Nanobody recognition of an Rrf2 family transcriptional regulator

The target is an Rrf2 family transcriptional regulator from a Spirochaetaceae bacterium. Its binding site combines two helical stretches, far apart in sequence, with neighboring loops. The binder is a nanobody, numbered sequentially along its chain rather than by an antibody scheme.

Target sequence: MFSVSAKGVYGLTAMVELAHRWQQGSTQIKAIAKPHSIPQHYLEQILVTLKKAGLVESFRGAHGGYALAKNPSQISVLEILQNLEGKLEVTPDTACADTLSFFWDDMSAMLHEKLEMSLDHMALEQARHGQQLTYSI

Starting nanobody: QVQLVESGGGLVQAGGSLRLSCAASGSITGILFEGWYRQAPGKQRELVAAILSSGRIVYADSVKGRFTLSRDNAKNTVYLQMNSLKPEDTAVYYCNVASRDNYWGQGTQVTVSS

Computed backbone of the complex, before any changes:
């Protein structure tokens, strides 16, 4: 069944952040974790998973960090979530007769179409929905 | 230190056309998307049109078929051709280039009279 955990939310958030820094060098984990209130150790585990999937690269040293492994236009939200959450299905497999397949197939198609959004498009959608609460200090 | 310089705004009658230009004063690397936003009085800033890093163009539904976004790479300039203008298109239009640094123009007023 389709379900996005905190791992999926944090992972997608980190990937969008790296997309904004495409071709600008590597990004230290703390530069992602602190602004987004993501536990840094958990984000490290997520980034290792994404590196194994070929979606990010890591760099060593005191000024090391992570960067996208390829152009943000070549990375989909679906690809990111599948690597973090596993198979994304609307319904579990059942032995039930397939008398409502038209409804479930349509719902599955809508979900996958939405998730096939590229990372550069997701970054644009993030920006167009701008989320700002401003306090006077 | 890159600046975005907008031009082409003004007053036009409904049904008319305007062409906005946004020229960057220097090179910007790692562009994720670039285009135009607008903000009407009392409303939140909204996307009008943007070119993604893939070259794909995304338009707001309210402007599809009427507005055309294009880029002249030789001049480092982005254009927004606005046709069939309506009073609801009245807003300040802002050029935006998104990379690691988020660049914004000063805004140019577009006023569409009925």
């Amino acid at each position: 069944m389709f379900s996005v955990s905190a791992k999926g939310v944090y992972g997608l958030t980190a990937m969008v952040e790296l997309a904004h820094r495409w071709q600008q060098g590597s990004t230290q984990i703390k530069a992602i974790a602190k602004p987004h209130s993501i536990p840094q150790h958990y984000l490290e585990q997520i980034l290792v998973t994404l590196k194994k999937a070929g979606l990010v690269e890591s760099f060593r040293g005191a000024h090391g960090g992570y960067a996208l492994a390829k152009n943000p236009s070549q990375i989909s939200v679906l690809e990111i979530l599948q690597n973090l959450e596993g198979k994304l299905e609307v319904t579990p497999d059942t032995a039930c007769a397939d008398t409502l397949s038209f409804f479930w197939d349509d719902m599955s198609a809508m979900l996958h179409e939405k998730l096939e959004m590229s990372l550069d498009h997701m970054a644009l959608e993030q920006a167009r929905h701008g989320q700002q609460l401003t306090y006077s200090i | 230190q890159v600046q975005l310089v907008e031009s082409g705004g003004g007053l036009v009658q409904a049904g008319g056309s305007l062409r906005l230009s946004c020229a960057a004063s220097g090179s910007i690397t790692g562009i994720l998307f670039e285009g135009w936003y607008r903000q009407a009085p009392g409303k939140q800033r909204e996307l009008v049109a943007a070119i993604l890093s893939s070259g794909r163009i995304v338009y707001a539904d309210s402007v599809k078929g009427r507005f055309t976004l294009s880029r002249d790479n030789a001049k480092n300039t982005v254009y927004l051709q606005m046709n069939s203008l309506k009073p609801e298109d009245t807003a300040v239009y802002y050029c935006n280039v998104a990379s690691r640094d988020n660049y914004w123009g000063q805004g140019t007023q577009v006023t569409v009279s009925s």

On the target, one helix supplies A19 and H20, followed by a loop through Q24, while another runs from D120 to R128 and leads into a loop containing Q132. Every substitution below is made in the nanobody, on the best design so far. All structures and outcomes are computed predictions, untested by experiment.

1. R56S, in CDR2, ranks about the same as the starting design and is not kept. Arginine forms a hydrogen bond with target H121, whereas the short serine makes no lasting contact. That bond appears dispensable in this setting.

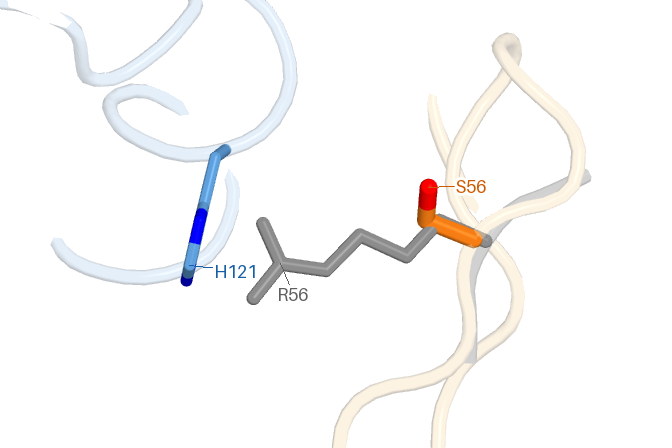
R56S beside target H121, with the old side chain in gray, the new one in orange and target residues in blue. In every panel, a dashed line is a polar contact in that particular model; only those that persist from model to model count as bonds in the text.

2. F33L/S54H ranks far worse, and the nanobody can no longer be placed reliably. In the starting design, F33 of CDR1 rests against target A123, L124 and A127, and the backbone of S54 in CDR2 bonds to target D120. Leucine may cover the nonpolar patch less well, or histidine may crowd the CDR2 turn.

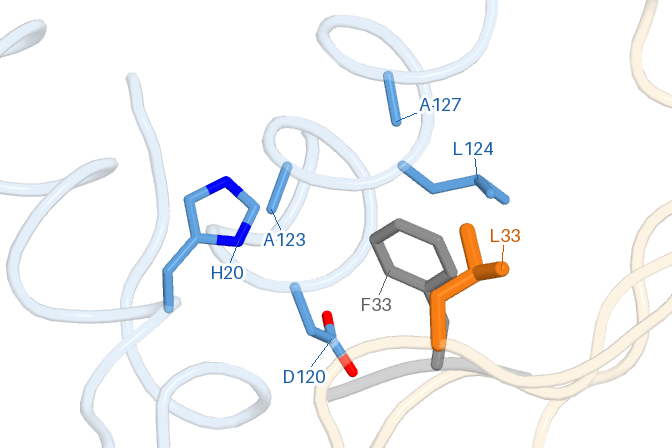
F33L laid onto the earlier pose, near target H20, D120, A123, L124 and A127.

3. F33I/R100T also ranks far lower, with no dependable binding geometry. Isoleucine replaces the flat ring with a smaller, branched group. Threonine removes a CDR3 arginine that lies against target R21 and Q24 and shares a backbone hydrogen bond with target H20. Either change could be responsible.

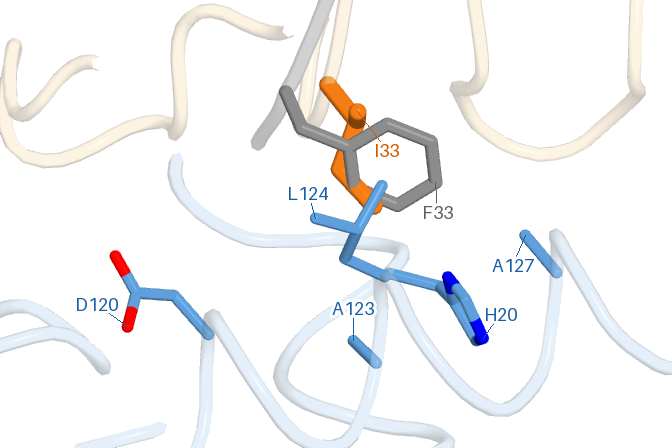
F33I among target H20, D120, A123, L124 and A127.

4. G30M/F33L is predicted to be very harmful, leaving the placement uncertain. G30 in CDR1 only grazes target W22, Q23 and Q24, and methionine may not fit there. Still, three mutants have now lost both F33 and a clear binding mode. This suggests that the ring matters, although none tests it alone.

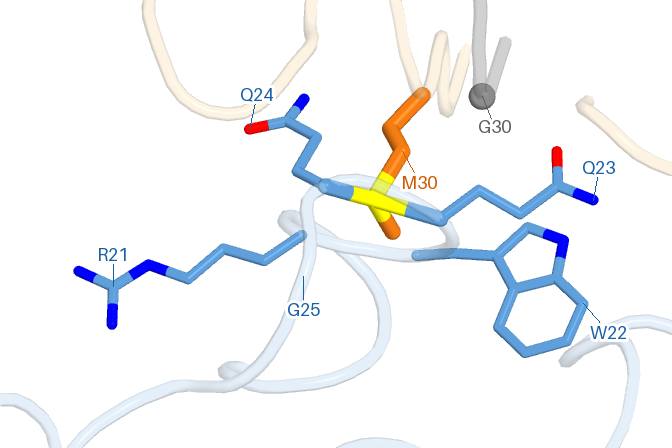
G30M beside the target segment from R21 to G25.

5. L52Y ranks far worse, and the model finds no convincing arrangement of the two proteins. L52 in CDR2 nestles against target D120, H121 and L124. Since this is a single substitution, the loss belongs to tyrosine, whose rigid ring and hydroxyl probably fit poorly in a space suited to leucine.

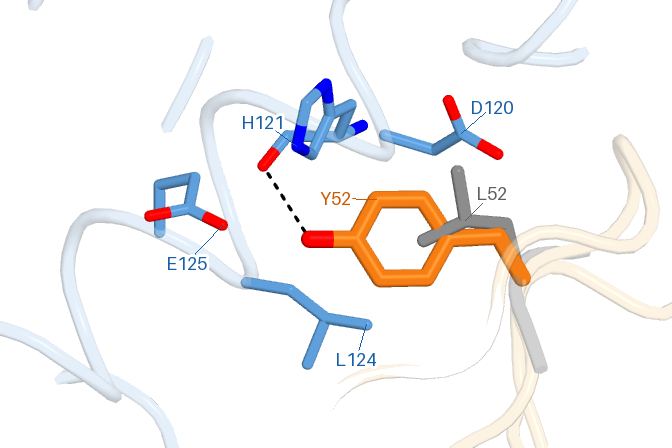
L52Y with target D120, H121, L124 and E125.

6. A98H/S99V, in CDR3, ranks higher and becomes the best design so far. A98 makes no lasting contact, but histidine reaches target H20 and forms a hydrogen bond. S99 only brushes H20, whereas valine settles against target Q24. The nanobody also gains backbone hydrogen bonds from G30 to target Q23 and from R100 to target Q132, while L32 loses contact with target H20 and F33 with target A123. The added grip around H20 and its loop plausibly outweighs these losses.

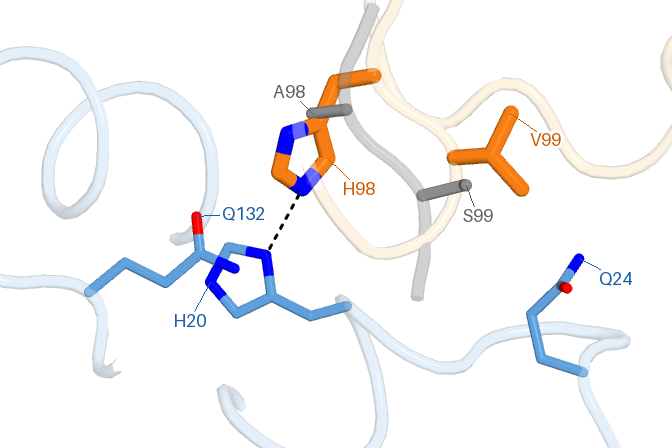
A98H/S99V with target H20, Q24 and Q132.

7. Restoring alanine with H98A ranks lower, so histidine stays. The hydrogen bond to target H20 disappears, along with the contact of V99 with target Q24 and the backbone bonds from S54 to target D120 and from R100 to target Q132. Nanobody L32 regains its contact with H20, without making up the difference. This reversal isolates a contribution from H98, which may also steady its neighbors.

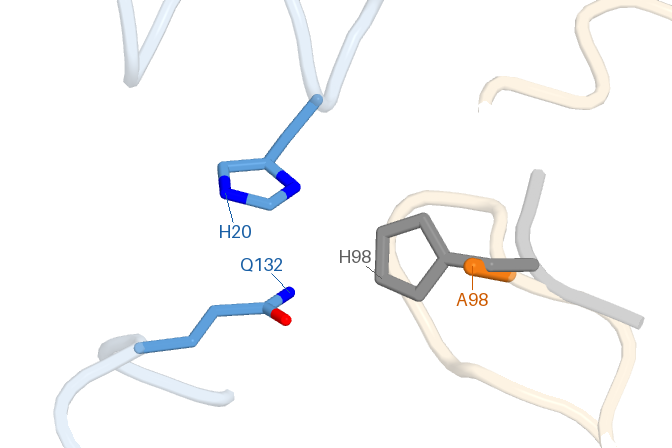
H98A near target H20 and Q132.

8. R56Q/D101R ranks worse. Glutamine trades the hydrogen bond to target H121 for glancing contact with S118 and H121. In CDR3, position 101 remains peripheral, skimming target Y135 as aspartate and target Q132 as arginine. The backbone bond from S54 to target D120 is lost too. Because R56S is harmless, suspicion leans toward the charge reversal at 101, but the two effects are not separated.

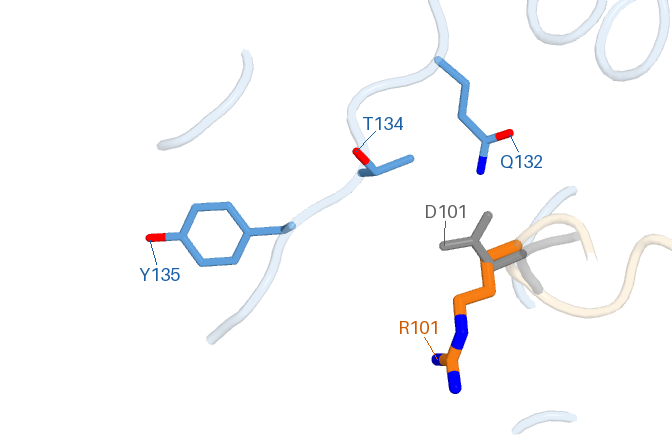
D101R near target Q132, T134 and Y135.

9. S54G is predicted to be helpful and is carried forward. Glycine keeps the backbone hydrogen bond to target D120, which needs no side chain. Elsewhere, L32 recovers its contact with target H20 and R100 loses its bond to target Q132. These shifts do not clearly explain the gain; glycine may simply let the CDR2 turn adopt a more comfortable shape.

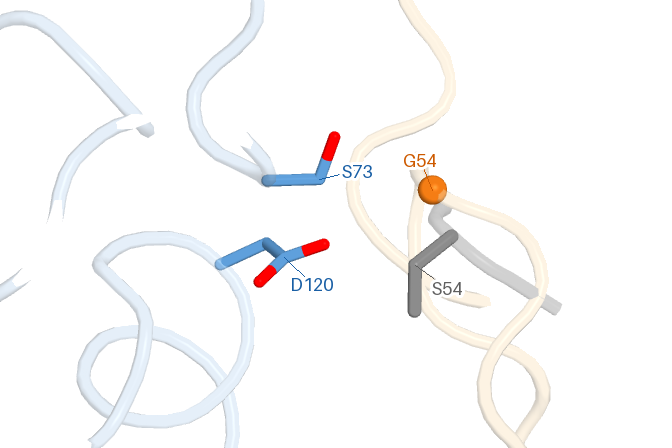
S54G beside target S73 and D120.

10. With F33M/G54R the design ranks far lower and has no well-defined position on the target. Flexible methionine replaces the ring lying on target L124, and a long, charged arginine enters the turn whose backbone bonds to target D120. Although arginine could in principle pair with that aspartate, no benefit emerges from this combination.

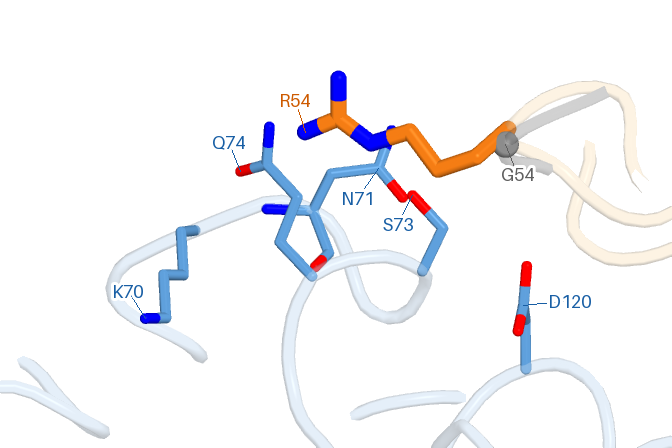
G54R laid onto the earlier pose, near target K70, N71, S73, Q74 and D120.

11. L52Y/H98M ranks far worse, again without a trustworthy model of the complex. Tyrosine disturbs the leucine site on target D120, H121 and L124, while methionine cannot reproduce the hydrogen bond of H98 to target H20. L52Y is already very harmful alone, so little can be concluded about methionine.

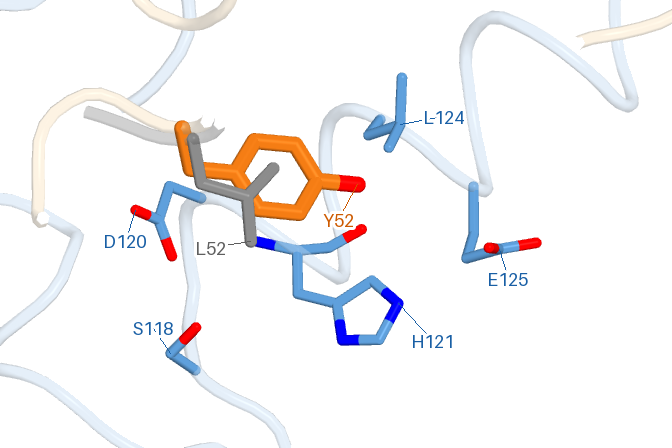
L52Y laid onto the earlier pose, with target S118, D120, H121, L124 and E125.

12. L52Y by itself, with H98 retained, still ranks far lower and yields no reliable placement. The improvements in CDR2 and CDR3 do not compensate for replacing the leucine against target D120, H121 and L124, which supports a strict requirement for shape here.

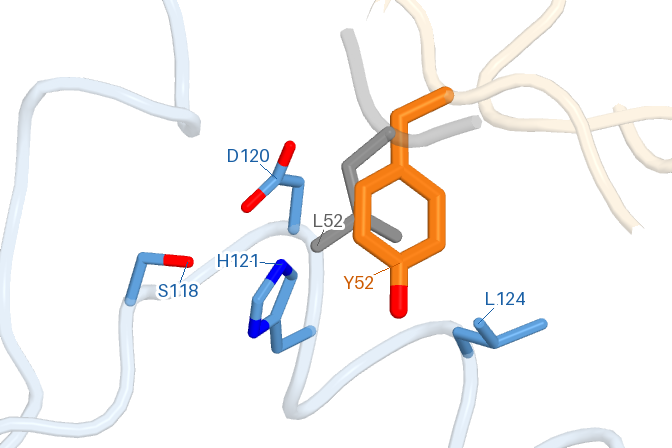
L52Y with target S118, D120, H121 and L124.

13. L32W/A50K is predicted to be very harmful, and the binding mode becomes uncertain. L32 in CDR1 bridges the two parts of the site, touching target A19, H20, P72, D120 and A123, while A50 in CDR2 lies against target L124. Tryptophan may overfill the first space, and lysine would bring a charge onto a nonpolar contact.

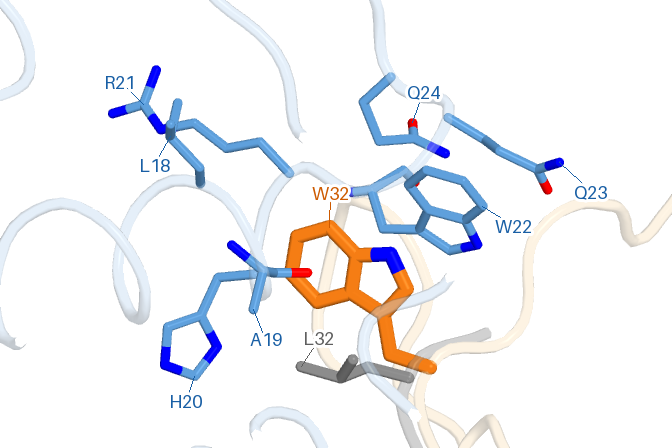
L32W laid onto the earlier pose, beside the target segment from L18 to Q24.

14. L32K/G54D ranks far worse, with no credible docking. Lysine puts a charge where leucine fits among target A19, P72 and their neighbors. Aspartate adds a negative charge where the backbone meets the likewise negative target D120. Burial of charge, repulsion or both could explain the result.

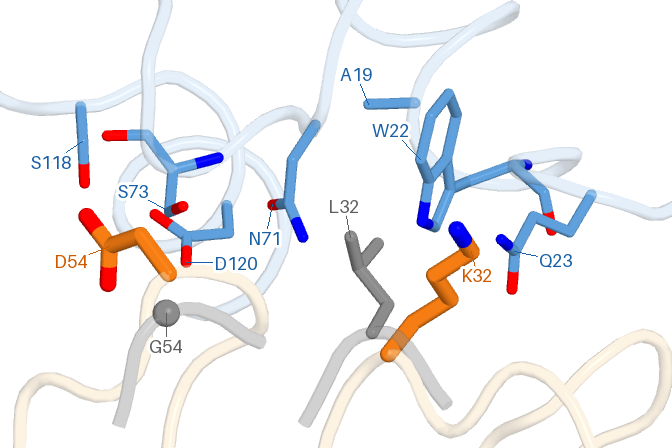
L32K/G54D laid onto the earlier pose, with target A19, W22, Q23, N71, S73, S118 and D120.

15. A50V/R100G ranks better and becomes the best design so far. Valine keeps the contact with target L124 and offers it more nonpolar surface. Glycine removes a positive charge close to target R21, but gives up the packing there and the backbone bond to target H20, only grazing H20 and Q24. Nanobody L32 also loses contact with target H20 and A123, and V99 with target Q24. A snugger fit or relief of repulsion may outweigh these losses, though neither substitution is tested alone.

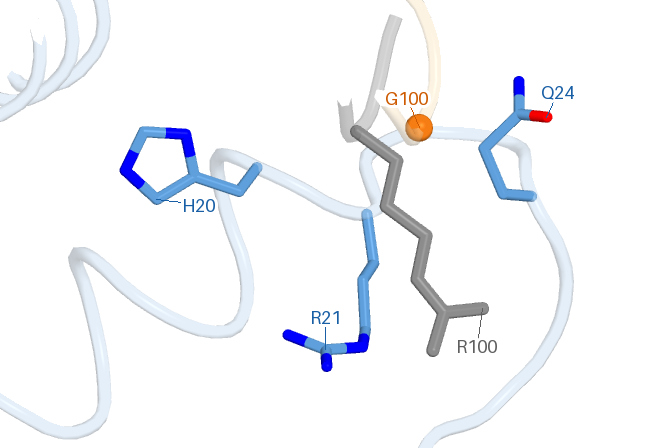
R100G near target H20, R21 and Q24.

16. G54S/V58Y ranks far lower. Serine preserves the backbone bond to target D120, but where V58 in CDR2 sits closely on target H121 and L124, tyrosine hardly meets them. R56 loses its hydrogen bond to H121, while G100 gains a backbone bond to target H20. Serine at 54 is tolerated in earlier designs, so tyrosine is the likelier main cause, although reversing S54G probably adds to the drop.

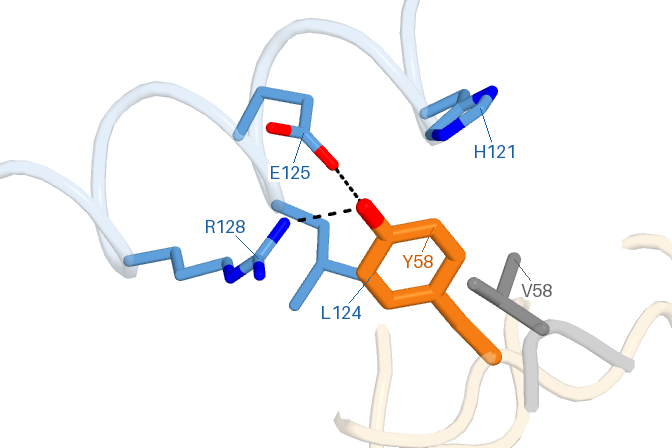
V58Y with target H121, L124, E125 and R128.

The best design overall is mutant 15, which carries A50V/S54G/A98H/S99V/R100G. It ranks far above the starting nanobody, and its interface is predicted with confidence.

Final nanobody: QVQLVESGGGLVQAGGSLRLSCAASGSITGILFEGWYRQAPGKQRELVAVILSGGRIVYADSVKGRFTLSRDNAKNTVYLQMNSLKPEDTAVYYCNVHVGDNYWGQGTQVTVSS

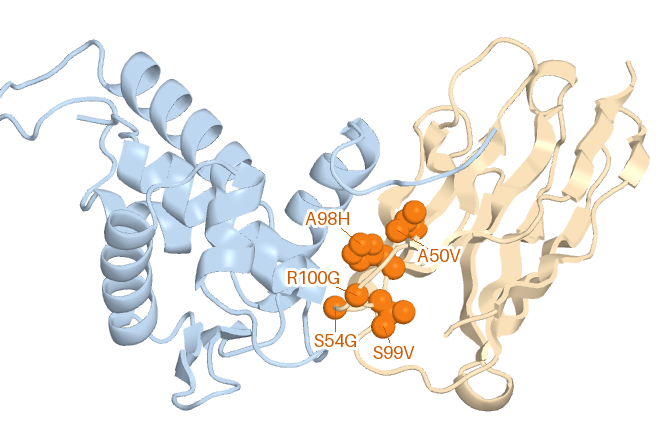
The final complex, with the target in pale blue, the nanobody in pale orange and side chains that differ from the start as orange spheres.

The predictions favor a binder that surrounds target L124 with closely fitted nonpolar side chains: F33, V50, L52 and V58, together with framework L47. Nanobody L32 extends this surface toward target A19 and P72. Leucine at 52 has the most direct support, while the case for L32, F33, V50 and V58 rests on paired substitutions and modelled contacts.

Around this core, the models favor hydrogen bonds. Nanobody S53 engages target N71 and D120, the G54 backbone also meets D120, and H98 engages target H20. Glycine at 54 and histidine at 98 are each supported by a single substitution. At the rim, the backbones of T29 and G30 bond to target Q24 and Q23, and N102 bonds to the backbone of target Q132, while framework R45 and W104 rest on target Y135 and L133. The bond from R56 to target H121 appears optional.

The clearest thing to avoid is tyrosine at 52. With less certainty, the predictions also disfavor losing the ring at 33, bulky or charged residues at 32 and 54, lysine at 50, tyrosine at 58, and a positive charge at 100 facing target R21.